# Interface chemistry of a minibinder against a YdhG-like protein

The target was a YdhG-like domain-containing protein from Alphaproteobacteria.

Target sequence: MSSEFDVYFAKQTGAVGEIADALRQILDDAAPEAARKLAWGFPCWIGETRIASIIAHASRCNLQFWSGDRLAKGWPDRIEGTGKNIRHVKVSQVSEIDDELRAIVRQAVELDRNAPIQVP

Starting binder sequence: SELEEEYIKKMKFWVNLFEDFVEELKEMIENGKDLEEALRIAERDFREDMEEMVREYKEKKRKQ

Folding the sequences together gives this model.
């Protein structure tokens, strides 16, 4: 029986679907023990707290990081957005899923493990 | 009380997260996606998160 999480990805088609599937694979590889649920309508990987979500748009995906403000300090040009916590990386082509993005994802998982986003 | 102050801070933090998330949805307008449906789902889920937080507070208060 397909979860809402799996259904979200099944609904994405074409180039956006390929990007979403590739991003999903990176997150599954980096956080194999994370829970996988829809959070506020979008697929989310949850370790100690919310790590990352994928938002599929018409022609790209945003890889949304719940600890994004802290991650942006290490990748200020790659990580975009103005949120107090949530920031994102835009992915418009599968080729943009590179070693730098994998490093960002690994750091997001590490932050969740060591200093999870929590109430202050 | 300390428990009450803890939960006020917790709710404020979650409101900030929700504000961040709603800001991220602005791209749906630019891309012609149906923002109304996305907002309805987000609001419903946020409400459930807040209700769960209230239940958690009540449980901790009862154990004191």
């Amino acid at each position: 029986m397909s979860s809402e999480f799996d259904v979200y990805f099944a609904k994405q088609t074409g180039a956006v679907g390929e990007i979403a599937d590739a991003l999903r694979q990176i997150l599954d590889d980096a956080a194999p023990e994370a829970a996988r649920k829809l959070a506020w309508g979008f697929p989310c990987w949850i370790g100690e707290t919310r790590i990352a979500s994928i938002i599929a748009h018409a022609s790209r995906c945003n890889l949304q990081f719940w600890s994004g403000d802290r991650l942006a300090k290490g990748w200020p040009d790659r990580i975009e957005g103005t949120g107090k916590n949530i920031r994102h990386v835009k992915v418009s082509q599968v080729s943009e899923i590179d070693d730098e993005l994998r490093a960002i994802v690994r750091q997001a998982v590490e932050l969740d493990r060591n200093a999870p986003i929590q109430v202050p | 009380s300390e428990l009450e102050e803890e939960y006020i801070k917790k709710m404020k933090f979650w409101v900030n997260l929700f504000e961040d998330f709603v800001e991220e949805l602005k791209e749906m307008i630019e891309n012609g996606k149906d923002l109304e449906e996305a907002l309805r789902i987000a609001e419903r889920d946020f409400r459930e998160d807040m209700e769960e937080m209230v239940r958690e507070y009540k449980e901790k208060k009862r154990k004191q």

All structures and effects on binding described here were computed rather than measured, and are best read as plausible estimates.

## The first helix and the target's loops

In round 1, when K10→R and D20→E were introduced into the binder, the predicted complex was tighter. Position 10 lost its contact with target V119. E20 kept the aspartate's hydrogen bonds to the backbone of target K84, N85 and I86 and added another to N85, suggesting that a longer acid reached this loop better. Both edits entered the working design.

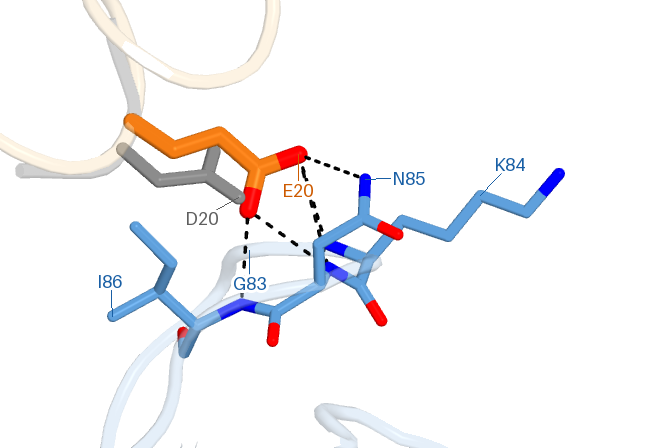
D20→E beside target G83, K84, N85 and I86, with the old side chain gray, the new one orange and target residues blue. In every panel, a dashed line is a polar contact in that particular model; the text follows the consensus of the predictions, so the two can differ.

In the F13→A, E30→R variant of round 2, the predicted interaction was greatly weakened, and no reliable binding mode emerged. Binder F13 had rested against target N85, I117 and V119, whereas E30 had no stable contact. Loss of the ring's nonpolar surface was therefore the likelier cause.

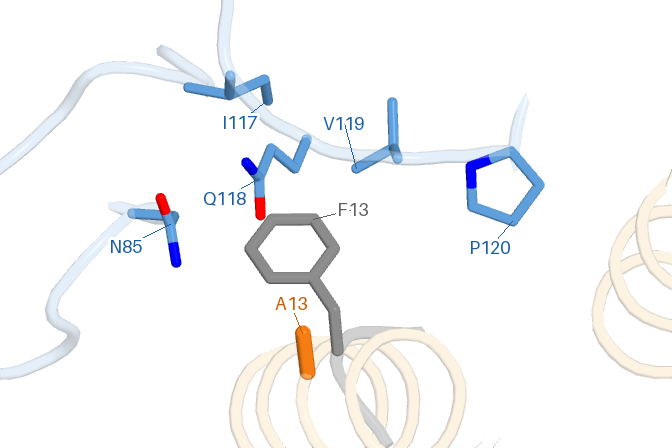
F13→A with target N85, I117 and V119.

## The aromatic patch around target W40

The predicted effect of L17→V and F21→M in round 3 was strongly negative, leaving the binder's placement uncertain. Both original residues had touched target W40 and W66, and F21 also met target F42. A shorter valine and a flexible methionine probably filled this aromatic surface less well.

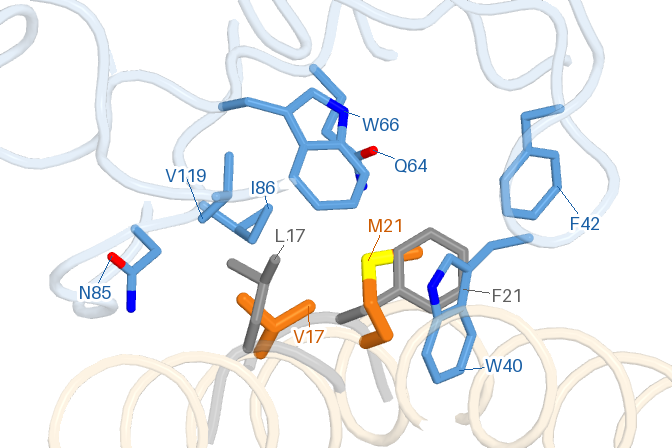
L17→V and F21→M with target W40, F42, W66 and I86.

When round 4 introduced V22→A, R40→K, I41→K and D45→S, the modelled complex became much tighter. Binder positions 22 and 40 made no lasting contact before or after. K41 settled against target G41, which isoleucine had only grazed, and S45 hydrogen-bonded to the target backbone at W40, where aspartate had used G41. Binder F21 also gained target I55 and I86, and M28 gained target R60. The small serine may have allowed closer seating, although no edit was isolated. All four were carried into the working design.

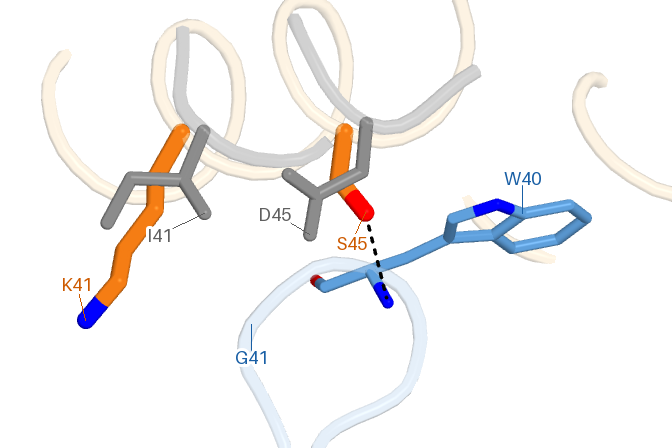
D45→S and I41→K with target W40 and G41.

In round 5's E20→K, F21→N variant, the computed interaction was severely weakened and had no dependable geometry. Lysine put a positive charge where glutamate had accepted hydrogen bonds from the target's K84–I86 backbone. Asparagine offered a small polar group to target W40, F42 and W66. Either mismatch could have sufficed.

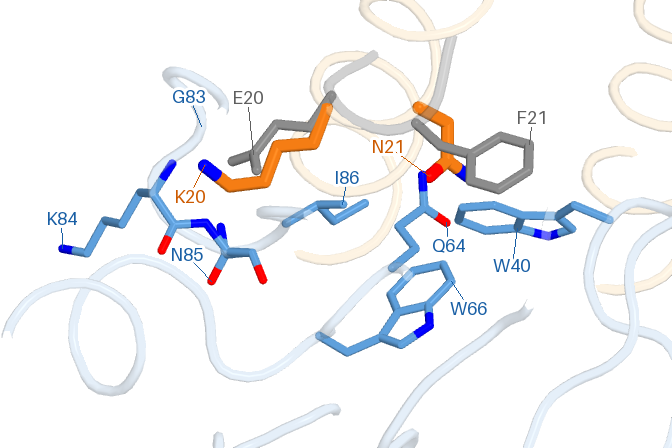
E20→K and F21→N, laid onto the working design's pose, with target W40, W66 and K84–I86.

The effect of F21→H and M28→E in round 6 was predicted to be strongly negative, and the binder could not be placed with confidence. Histidine kept a ring at the aromatic patch, but a smaller, more polar one. Binder M28 had lain across target I55, H57 and R60–N62, where burying a carboxylate was probably costly.

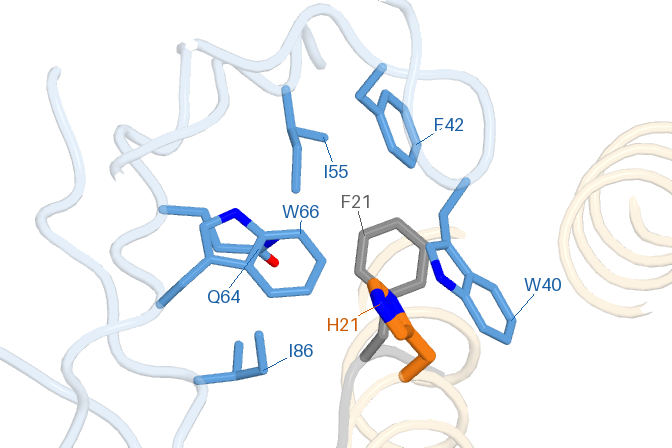
F21→H with target W40, F42, I55 and W66.

When L25→Q and S45→F were introduced in round 7, the predicted complex was much weaker. Glutamine only brushed target F42 and I55, against which leucine had packed. F45 touched target L38, W40 and G41 but lacked serine's hydrogen bond, while binder F21 lost target I55 and Q64. The added bulk apparently did not repay these losses.

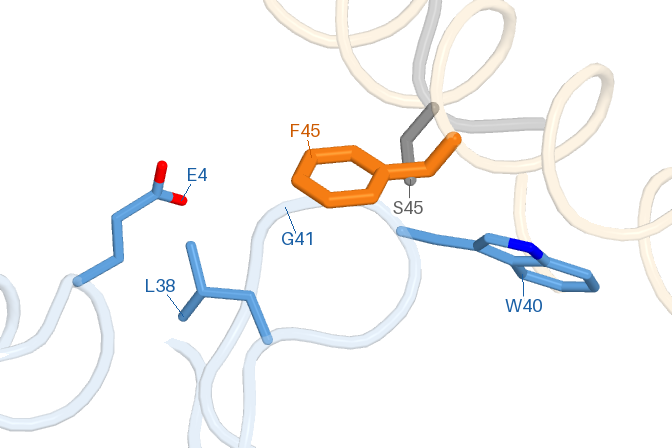
S45→F with target L38, W40 and G41.

## The target's strands and adjoining loops

In the E20→Q, D34→S variant of round 8, the modelled interaction was greatly weakened, with no trustworthy arrangement of the chains. Glutamine preserved glutamate's length but not its charge, suggesting that the target's K84–I86 backbone preferred a carboxylate. However, binder D34 had touched target H57, so its replacement may also have mattered.

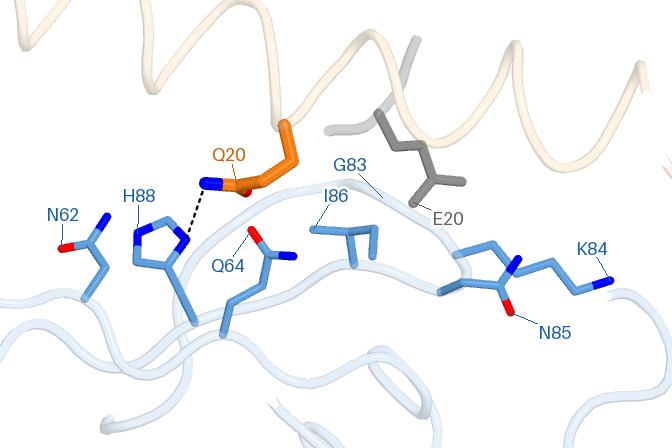
E20→Q with target G83, K84, N85 and I86.

The computed effect of E24→T and L25→V in round 9 was strongly negative, and the docking became uncertain. Binder E24 had contacted target I86 and hydrogen-bonded to H88, while L25 covered target F42 and I55. Both replacements were shorter and β-branched, which may have cost both reach and helix stability.

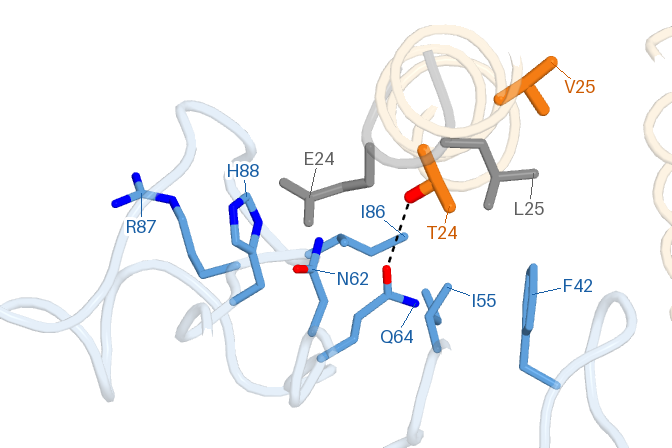
E24→T and L25→V with target F42, I55, I86 and H88.

With L17→K and S45→V in round 10, the predicted complex was far weaker and poorly defined. Lysine brought a charge into the largely nonpolar site formed by target W40, W66 and I86. Valine had no hydroxyl to bond with the target's W40 backbone. Both changes plausibly contributed.

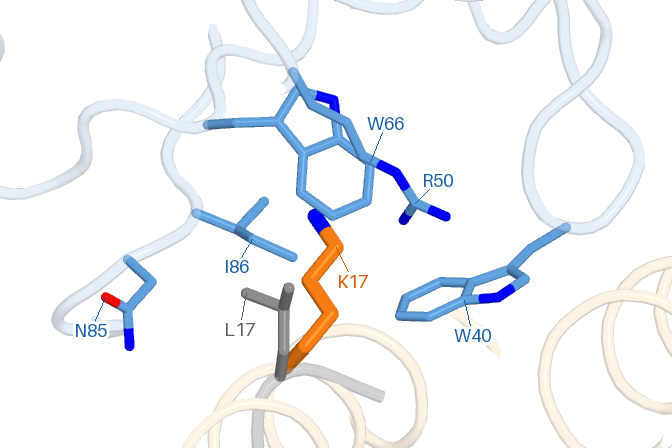
L17→K, laid onto the working design's pose, with target W40, R50, W66 and I86.

In round 11's variant, carrying F13→Q, E24→A, L25→I and K41→H, the expected interaction was sharply weakened. The original residues had respectively contacted target I117, V119 and P120; I86 and H88; F42 and I55; and G41. Losing the aromatic ring and the hydrogen bond to target H88 seemed the likeliest causes, but no reliable structure emerged to support this.

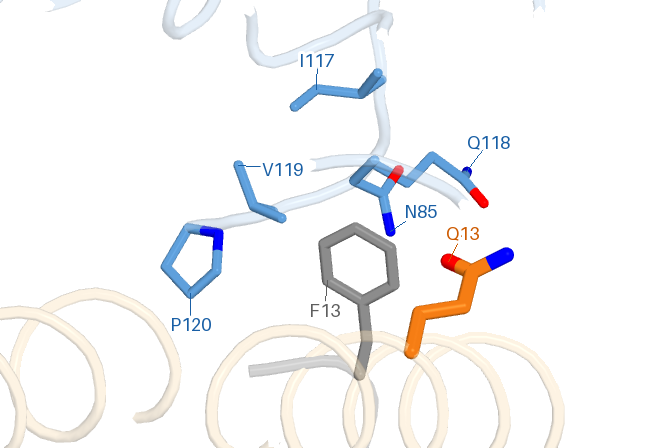
F13→Q with target I117, V119 and P120.

The predicted effect of K26→I and M28→E in round 12 was strongly negative, with the binder's position unresolved. Binder K26 had made no persistent contact, so suspicion fell on position 28. Despite the nearby positive charge of target R60, this strand surface appeared to prefer methionine to an acid.

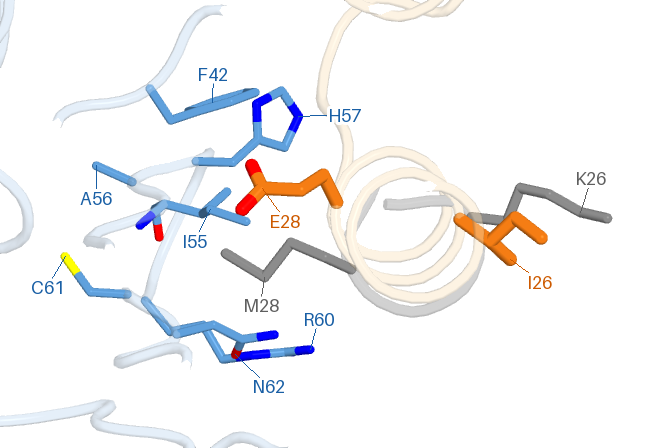
M28→E and K26→I, laid onto the working design's pose, with target I55, H57, R60 and N62.

## Packing along the first helix

When round 13 introduced F13→L and L17→Q, the computed complex was much weaker and its geometry doubtful. Leucine remained nonpolar but offered target I117, V119 and P120 less surface. Glutamine placed an amide where leucine had met target W40 and W66, presumably at a cost in desolvation.

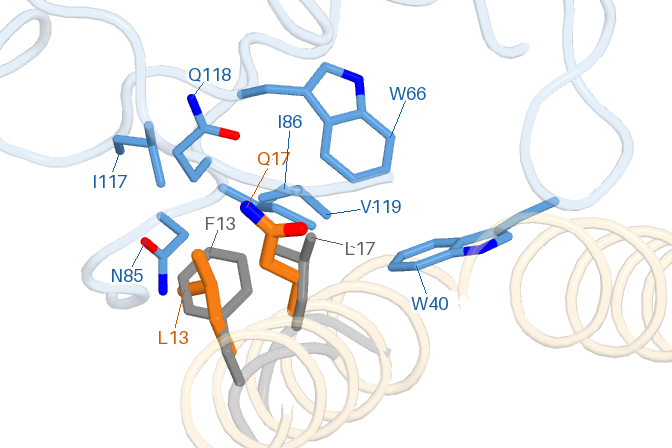
F13→L and L17→Q with target W40, W66, I117 and V119.

In the E20→Q, E24→Y, M28→A, A38→H variant of round 14, the predicted interaction was greatly weakened, and the binder shifted. Q20 touched target I86 but lost the loop hydrogen bonds, Y24 left target H88 for F42, I55 and H57, and A28 made no stable contact. Binder H38 gained a hydrogen bond to the target's W40 backbone and lay against G41 and F42, but these new contacts evidently did not compensate.

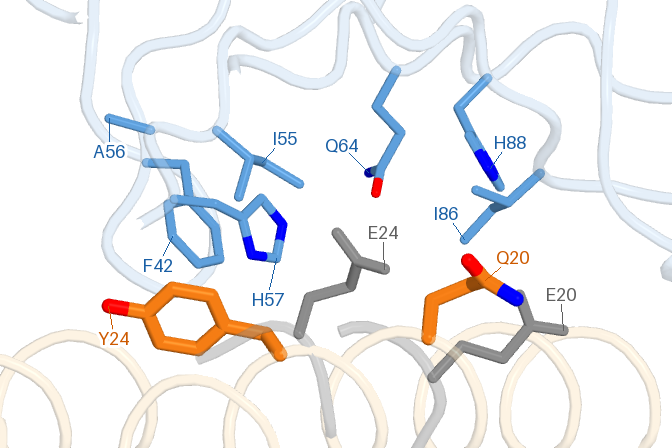
E20→Q and E24→Y with target F42, I55, H57, I86 and H88, the old binder laid onto the new pose.

The modelled effect of M28→L and F46→Y in round 15 was strongly negative, and no convincing placement was found. Both edits were conservative, and the earlier contacts did not readily explain so large a loss. Branched leucine may have fitted the target's strands poorly, or tyrosine's hydroxyl may have been unwelcome near target W40.

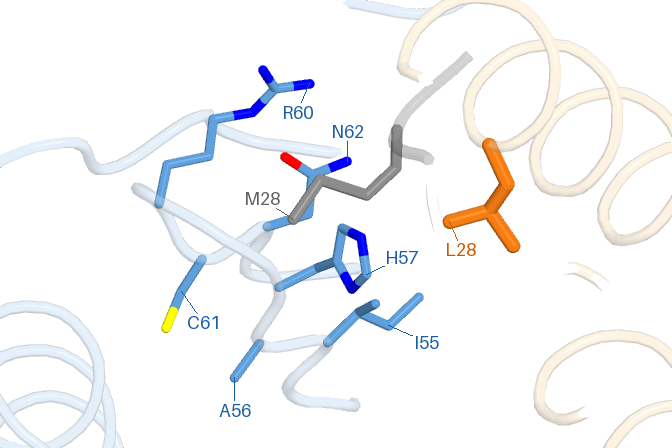
M28→L, laid onto the working design's pose, with target I55, H57, R60 and N62.

When R10→F, L17→F, F21→H and E27→M were introduced in round 16, the predicted complex was far weaker and its orientation unsettled. Binder R10 had only skimmed target P120, but E27 had formed salt bridges with target R60 and K90, which methionine could not replace. Positions 17 and 21 also changed in shape against the aromatic patch, leaving several possible causes.

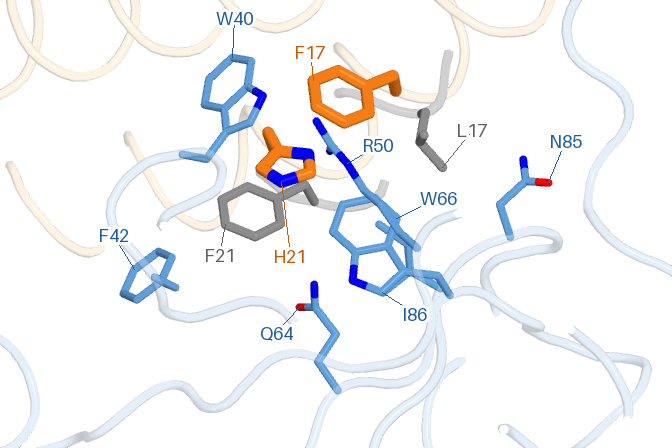
L17→F and F21→H with target W40, F42, W66 and I86.

In round 17's R10→M, L17→F, I29→T, F46→M variant, the computed interaction was greatly weakened. F17 and M46 kept their predecessors' partners, M10 reached target V119, and T29 lost target H57. Elsewhere, binder W14 lost target R50, and M28 exchanged target I55 and R60 for F42. The larger residue at position 17 may have disturbed the helix's seating, although its effect was not isolated.

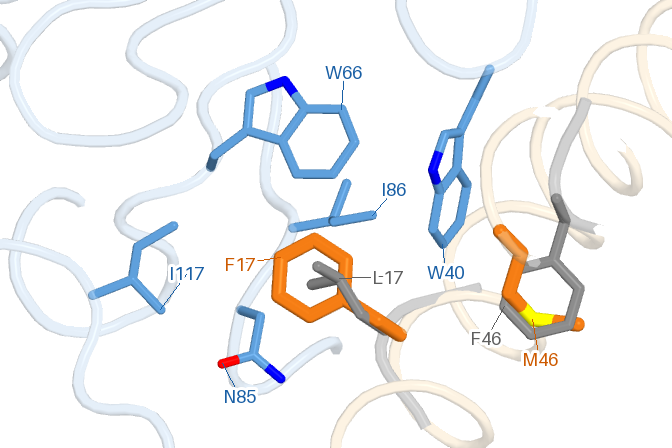
L17→F and F46→M with target W40, W66, N85 and I86.

## The interface as a whole

The best design overall was the working design from round 4, carrying K10→R, D20→E, V22→A, R40→K, I41→K and D45→S. Its interface was modelled confidently, and its predicted binding was far better than that of the starting design.

Final binder sequence: SELEEEYIKRMKFWVNLFEEFAEELKEMIENGKDLEEALKKAERSFREDMEEMVREYKEKKRKQ

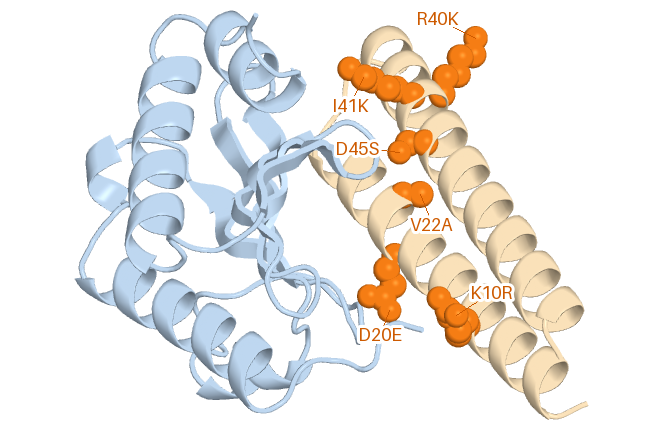
The final complex, with the target pale blue, the binder pale orange and side chains that differ from the start as orange spheres.

The predictions favored a closely fitted nonpolar face on the binder's first helix. This placed F13 against target I117, V119 and P120, L17 and F21 against target W40 and W66, L25 against target F42 and I55, and an unbranched M28 across the strands. Binder W14, F18, A42 and F46 further enclosed target W40.

Around this core, the favored polar residues were E20 for the target's K84–I86 backbone, E24 for target H88, E27 for target R60 and K90, and D49 for target W40 and R50. On the second helix, a small hydrogen-bonding S45 and a long K41 suited the target's W40–G41 loop.

Because edits always came in groups, these preferences remained inferences. The predictions argued against polar or resized side chains on the nonpolar face, against losing the acids at positions 20, 24 and 27, and against nonpolar bulk at position 45.